The target was a protein from Negativicutes annotated as an Rpn family recombination-promoting nuclease/putative transposase, and the sequence used may represent a single domain. Its binding site was a largely hydrophobic surface, formed mostly by helices and loops and bordered by charged residues. All structures and effects on binding described here were computed, and none was measured.

Target sequence: MKEQLTANEIRYRTYFPELTENNFNPMNDVLFKFIFGRPERKLITIDFLNAIAAEDLGHPITDIVFTPTENVPDSHDEKLTRLDVACTLDTGEQVDIEVQIVNQKNMQRRTMCYWARLYLLSLPPGGAYQDLKPCITINLLRFNLLPQEEAHSMWSIYNAKTGDRLNKDLVFHFLEIPKYTKLPKKQSVT

Starting minibinder, 63 residues: GPLTKEDKIEIALNKAAIQGLKEQIEETKQNDDMSEDQKKARIALLKLYIEQFAAEIEQLYNQ

Predicted complex (target, then binder):
Amino acid sequence: MKEQLTANEIRYRTYFPELTENNFNPMNDVLFKFIFGRPERKLITIDFLNAIAAEDLGHPITDIVFTPTENVPDSHDEKLTRLDVACTLDTGEQVDIEVQIVNQKNMQRRTMCYWARLYLLSLPPGGAYQDLKPCITINLLRFNLLPQEEAHSMWSIYNAKTGDRLNKDLVFHFLEIPKYTKLPKKQSVT
Amino acid sequence: GPLTKEDKIEIALNKAAIQGLKEQIEETKQNDDMSEDQKKARIALLKLYIEQFAAEIEQLYNQ
């Protein structure tokens, strides 16, 4: 089996050299676009969301309901697509998972826009402001965005002087995938 | 050792990648635009990546 796989790997790289470069990163667009957002994959999505967000939520996620996502039918010249996954948690919070393959230098503003759109969706015309639901955006980045070494960062709204958190209605997560695939070489000194 | 939050996130990412690779294998089997040699080569590469991600998960649990 492994000997046959090695020979087939060489043939594959001969036929599809550009995919070999793009498939080195485990979270590239091709691998990721089929994982989330389908009902038969609910459990793996729940596990993923729990790993990222359960501690901040203060409770485990036990169920989700996927919601229709907007497809932006725009990129006639793009070879890679961005995946959009939206769901509602069993406790009412809204989640958006975005996959970003290319750094277009507008990531922070785009996640704010996605957050704002989802946040307002929980407030229909004539609704009361107490009916707004927390909205969490999770950005999976195939590139490095922030200067720190940590692959995961969580962002919210805090009092600039005291550090007190305003509420949990706005939460951004960035997962910088290249930082995960490189980490084992460092081999913790701890 | 004990799993950190970063370790748990990495495990979840690797599990998701494995699932996506398994689905790409099934799609490759049904792709009429590929020759049997092309299908076999792609499936072998996808299986290799699955093995690599599974090994990384195991390594994290055994640290």

The binder met the target with two helices. On helix 1, Ile9 and Leu13 lay against hydrophobic target residues, Glu6 made hydrogen bonds, and Lys5 and Glu23 formed salt bridges. Helix 2 ran past the target's Tyr12 and Pro26. Each mutant was built on the best design so far, called the template, and compared with it. All changes refer to binder residues.

The first mutant, Leu21→Glu + Gln24→Val, altered helix 1, where Leu21 had no lasting contact and Gln24 grazed the target's Val30 and Phe34. The pair was predicted to be neutral and was not kept. Glu21 rested on the target's Val30 but lay near the negative charge of Asp29, while Val24 made no persistent contact. Added packing and charge repulsion may have offset each other.

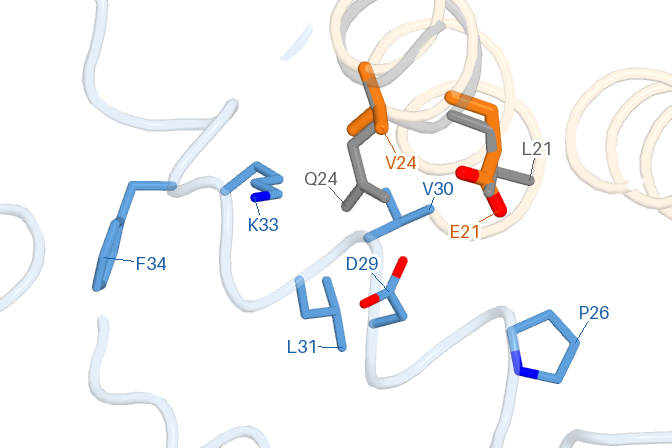
Leu21→Glu + Gln24→Val near the target's Asp29, Val30 and Phe34, with old side chains in gray, new ones in orange and target residues in blue. The close-ups each come from a single predicted structure, whose polar contacts are dashed; the description keeps to bonds found in a majority of the models.

Glu27→Met replaced a helix 1 residue that did not consistently reach the target. It was expected neither to help nor to hurt, and the template stood. Methionine also found no regular partner, which probably left its hydrophobic side chain with nothing to contribute.

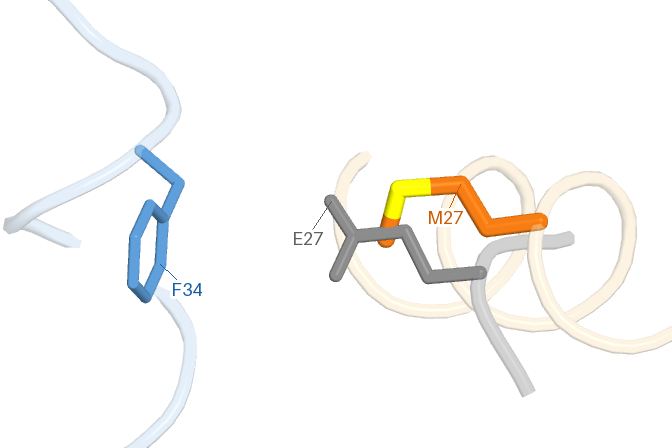
Glu27→Met, shown with the target's Phe34.

On helix 2, Lys40→Thr shortened a side chain that brushed the target's Arg11. Predicted affinity stayed about the same, so the change was set aside. Threonine made only a glancing contact with the target's Asn8, suggesting a position too peripheral for length or charge to matter much.

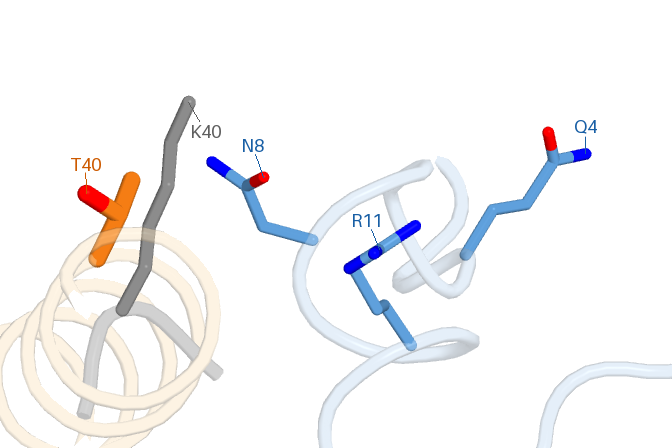
Lys40→Thr with the target's Gln4, Asn8 and Arg11.

Asn14→Val exchanged a polar helix 1 residue, in faint contact with the target's Met27, for a nonpolar one. The prediction was neutral, and Asn14 stayed. Valine skimmed the target's Met27 and Leu183, apparently burying too little surface to make a difference.

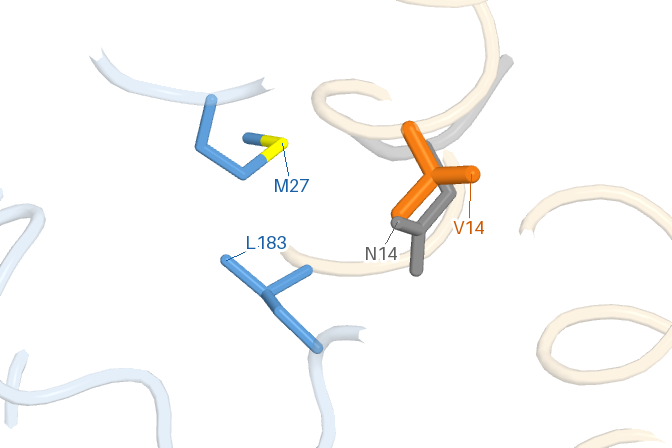
Asn14→Val beside the target's Met27 and Leu183.

Leu13→Ala + Glu27→Gln combined two changes in helix 1. Leu13 nestled among the target's Met27, Phe48, Ile177 and Tyr180, whereas Glu27 had no regular partner. This mutant was expected to reduce affinity greatly and was discarded. It could not be placed reliably on the target, so its contacts were unknown. Trimming leucine to a methyl group would probably leave a hydrophobic cavity, making it the likelier cause, although that change was not tested alone.

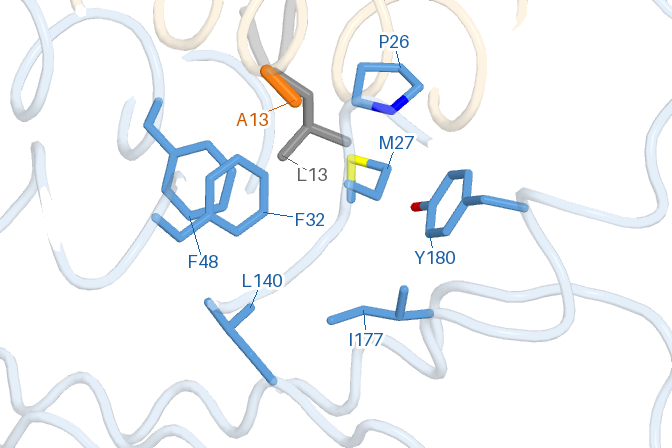
Leu13→Ala among the target's Met27, Phe48, Ile177 and Tyr180.

In Glu27→His + Gln59→Ser, one change fell on each helix, and neither original residue had a stable contact with the target. The combination was predicted to be neutral and was dropped. Histidine and serine likewise stayed clear of the interface, which presumably explained the indifference.

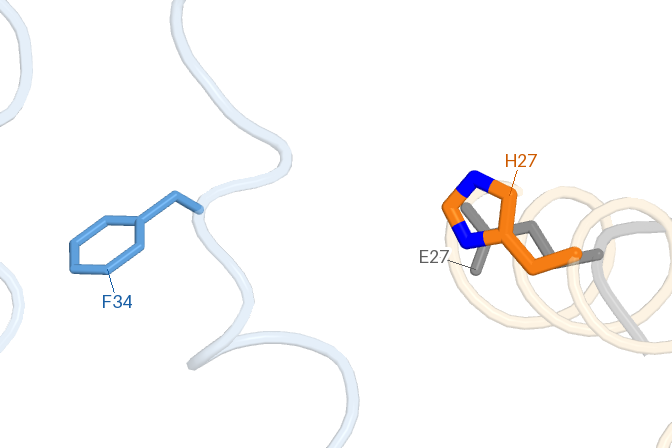
Glu27→His, shown with the target's Phe34.

Ile9→Met + Ala41→Val also involved both helices. Ile9 fitted against the target's Ala51, Ile52, His152, Leu175 and Tyr180, and Ala41 against its Arg11 and Tyr12. The pair was predicted to be strongly deleterious, and the template was retained. No trustworthy model of the complex emerged. Flexible methionine may have fitted poorly where branched isoleucine had sat, or valine may have crowded helix 2 against the target, but the effects could not be separated.

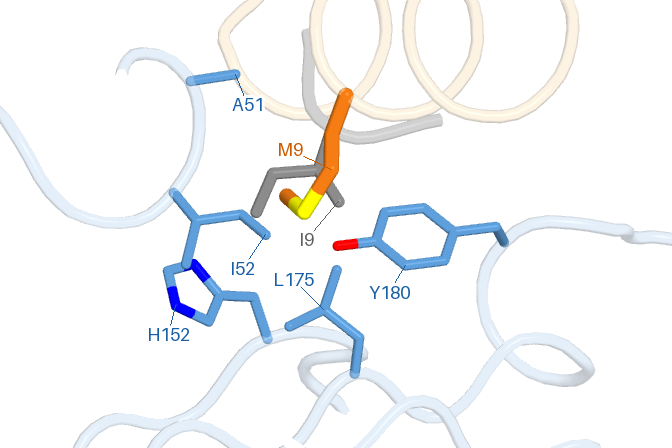
Ile9→Met with the target's Ala51, Ile52, His152, Leu175 and Tyr180.

Leu21→Ala trimmed the helix 1 leucine that lacked a lasting target contact. This change was expected to enhance affinity, and the mutant became the template. Ala21 itself only grazed the target's Val30, but the binder's Asn14, Ala17 and Gln19 now met the target's Met27, Leu31 and Arg41, respectively. Meanwhile, Glu6 lost its hydrogen bond to the target's His152 backbone, and the binder's loop residue Met34 left the target's Phe16. A small side chain may have let helix 1 settle more closely than either leucine or the earlier glutamate allowed.

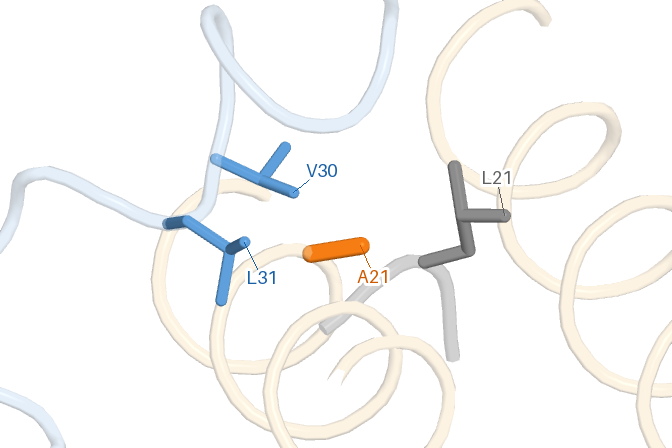
Leu21→Ala near the target's Val30 and Leu31.

Tyr49→Arg replaced a helix 2 ring that lay against the target's Phe24, Pro26, Asp29 and Val30 and formed a hydrogen bond with Asp29. Little effect on affinity was predicted, and tyrosine was kept. Of those partners, arginine retained only Pro26, while the binder's Glu23 gained contact with the target's Phe32. The contacts did not readily explain why such a loss was tolerated.

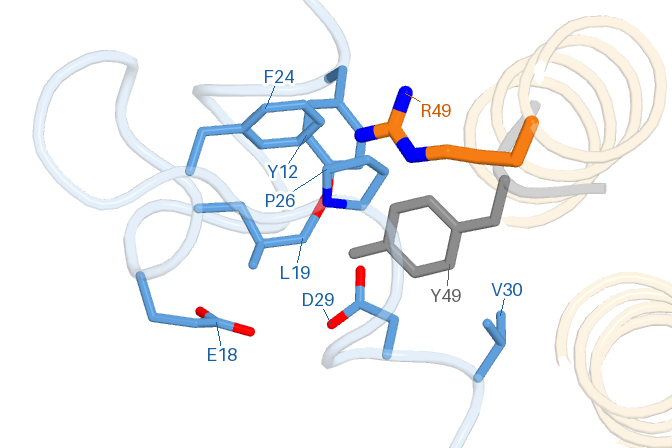
Tyr49→Arg with the target's Phe24, Pro26, Asp29 and Val30.

Lys5→Gln + Lys40→Ala removed a positive charge from each helix. Lys5 made a salt bridge with the target's Glu55 and a hydrogen bond to its Ile52 backbone, while Lys40 had no consistent contact in this template. The pair was predicted to be beneficial, and both changes were carried forward. Gln5 preserved the backbone bond without the salt bridge, and Ala40 stayed off the target. The binder's Met34 regained the target's Phe16, while Asn14 slipped from the target's Met27. Alanine may have stabilized helix 2, but the contacts offered no clear explanation, and neither change could be credited alone.

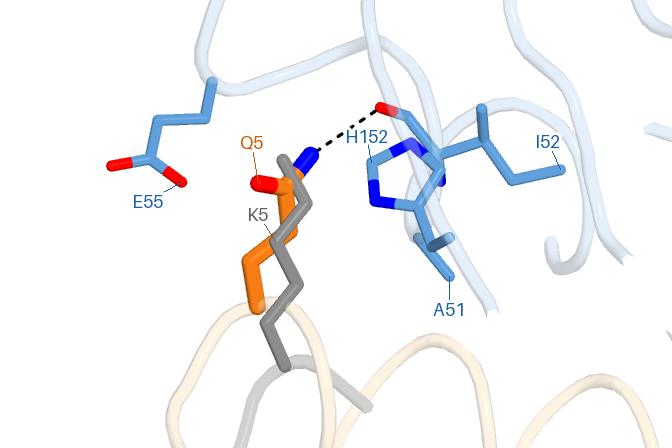
Lys5→Gln near the target's Ala51, Ile52, Glu55 and His152.

Both changes in Arg42→Leu + Gln52→Val lay on helix 2. Arg42 leaned on the target's Tyr12, hydrogen-bonded to it and formed a salt bridge with Asp29, whereas Gln52 just reached the target's Pro26. The mutant was expected to hurt binding and was rejected. Leu42 lay against the target's Phe16 instead, and Val52 brushed its Lys182. Loss of arginine's polar interactions was a plausible cause, although a contribution from Val52 could not be excluded.

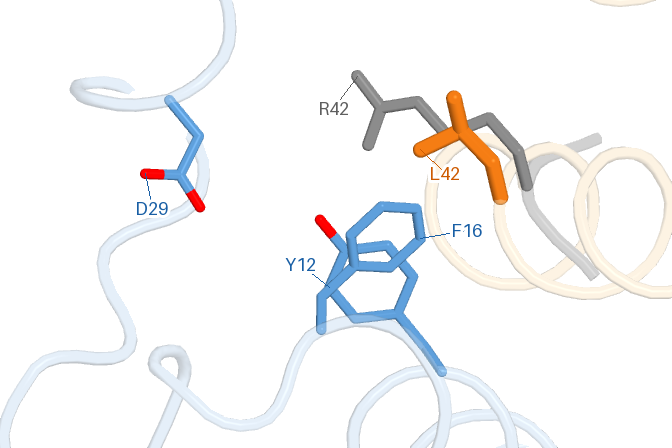
Arg42→Leu with the target's Tyr12, Phe16 and Asp29.

Tyr49→Ile put a branched aliphatic residue in place of the ring that spanned the target's Phe24, Pro26 and Val30 and bonded to Asp29. Predicted to be deleterious, it was not adopted. Isoleucine contacted only the target's Tyr12 and Pro26, and packing loosened elsewhere, including between the binder's Leu13 and the target's Met27. Arginine had also given up the Asp29 bond, with no predicted penalty, so isoleucine's shorter, branched, wholly nonpolar side chain seemed a better explanation than that bond alone.

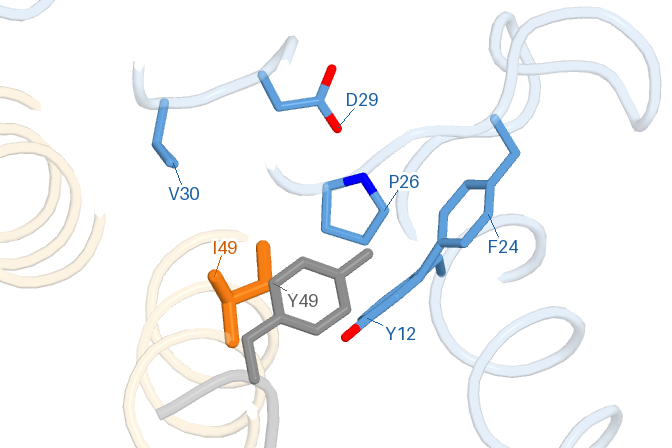
Tyr49→Ile with the target's Tyr12, Phe24, Pro26, Asp29 and Val30.

On helix 1, Lys8→Phe introduced a ring where lysine rested on the target's Ala51. Modelled affinity hardly moved, and the template remained as it was. Phenylalanine rested on the same alanine, with some contacts rearranged elsewhere. So small a partner probably offered the ring little extra surface to bury.

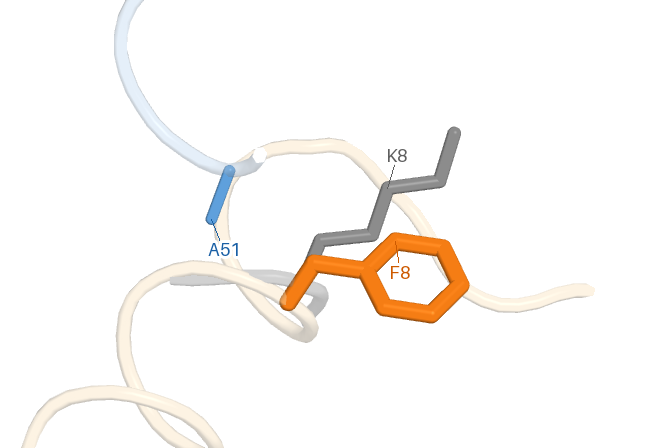
Lys8→Phe beside the target's Ala51.

Arg42→Trp was a single change to the arginine that engaged the target's Tyr12 and Asp29. It was expected to reduce affinity, so Arg42 was retained. Like leucine, tryptophan lost both partners and lay against the target's Phe16. Together, the two mutants suggested that hydrophobic contact there could not replace arginine's hydrogen bond and charge pairing.

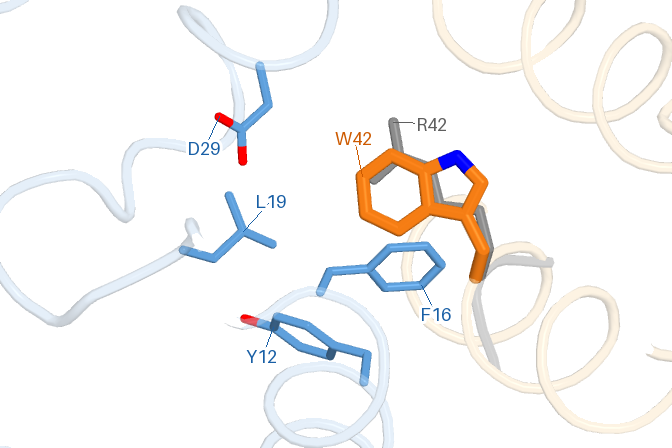
Arg42→Trp among the target's Tyr12, Phe16, Leu19 and Asp29.

Leu46→Arg + Glu56→Arg made helix 2 more positive. Leu46 had lightly touched the target's Val30, and Glu56 had no persistent contact. The pair was expected to help, and both changes entered the template. Arg46 just reached the target's Asp29, while Arg56 remained without a regular partner. The binder's Ala41 took over from Met34 on the target's Phe16, and the binder's Lys8 and Gln38 lost packing. No new salt bridge appeared, so longer-range attraction to acidic target residues such as Asp29 was only a possible reason, and each change's share was unresolved.

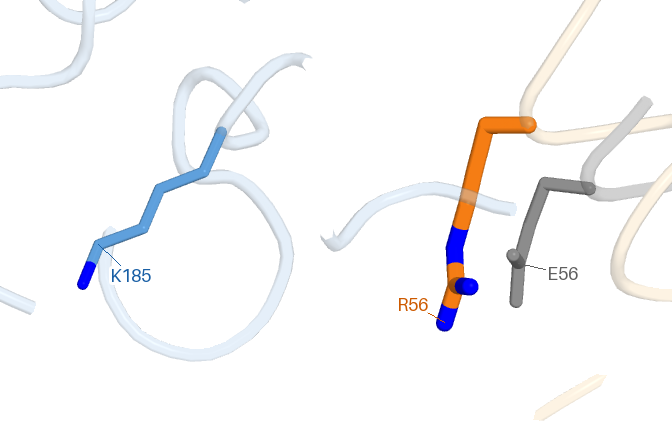
Glu56→Arg, shown with the target's Lys185.

Tyr49→Arg was then made in this template, where tyrosine covered the target's Pro26, Asp29 and Val30 and still hydrogen-bonded to Asp29. The change was again predicted to be neutral and was left out. This time arginine lay along the target's Phe24 and Pro26 and formed a salt bridge with Asp29. Among other shifts, the binder's Gln24 lost its hold on the target's Asp29 backbone and Val30, so gains and losses may have balanced.

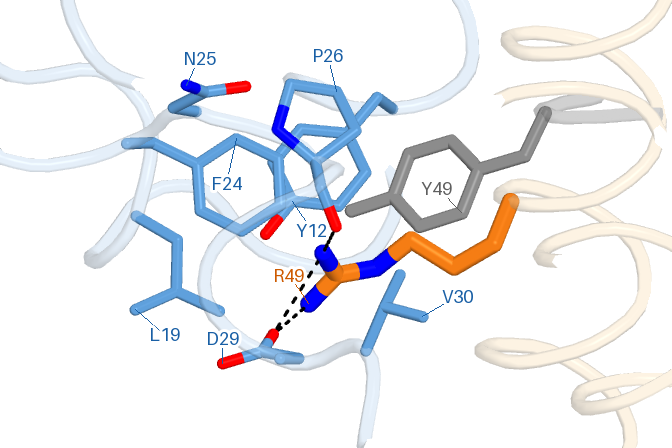
Tyr49→Arg among the target's Phe24, Asn25, Pro26, Asp29 and Val30.

The best design overall carried Lys5→Gln + Leu21→Ala + Lys40→Ala + Leu46→Arg + Glu56→Arg. It was predicted to bind far better than the starting design, and its interface was modelled with confidence.

Final sequence: GPLTQEDKIEIALNKAAIQGAKEQIEETKQNDDMSEDQKAARIALRKLYIEQFAARIEQLYNQ

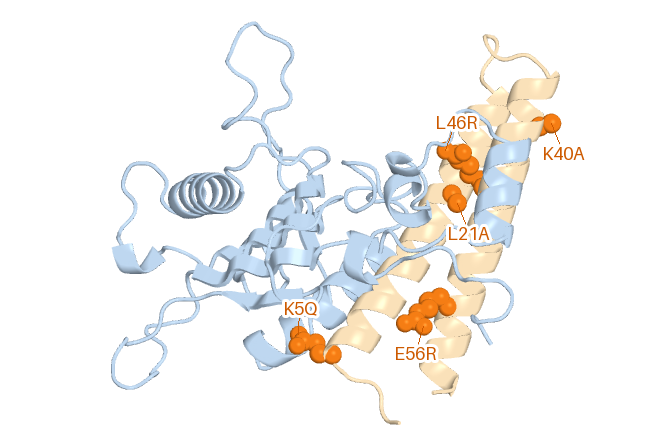
The final complex, with the target in pale blue, the binder in pale orange and side chains that differ from the start as orange spheres.

For this target, the predictions favored a hydrophobic center on helix 1, with Ile9 against the target's Ala51, Ile52, His152 and Leu175, and Leu13 against its Met27, Phe48, Ile177 and Tyr180. Polar binder residues flanked this center: Gln5, Glu6 and Gln24 hydrogen-bonded to the target's backbone, and Glu23 paired with its Arg38 and Arg41. A small residue was preferred at binder position 21, and position 5 did not require a charge.

On helix 2, Ala41, Leu45, Leu48 and Phe53 supplied nonpolar packing across the target's Tyr12, Phe16, Leu19 and Pro26. Binder position 49 suited a long side chain with a polar end, either tyrosine or arginine. Arginine was preferred at position 42, although it was not among the final model's main contacts, and arginines at 46 and 56 were favored as a pair, as were Gln5 and Ala40. The predictions argued against hydrophobic replacements at 42, isoleucine at 49 and, most strongly, the paired changes that disturbed Ile9 or Leu13, while greater hydrophobicity at 8, 14 or 27 brought no expected gain.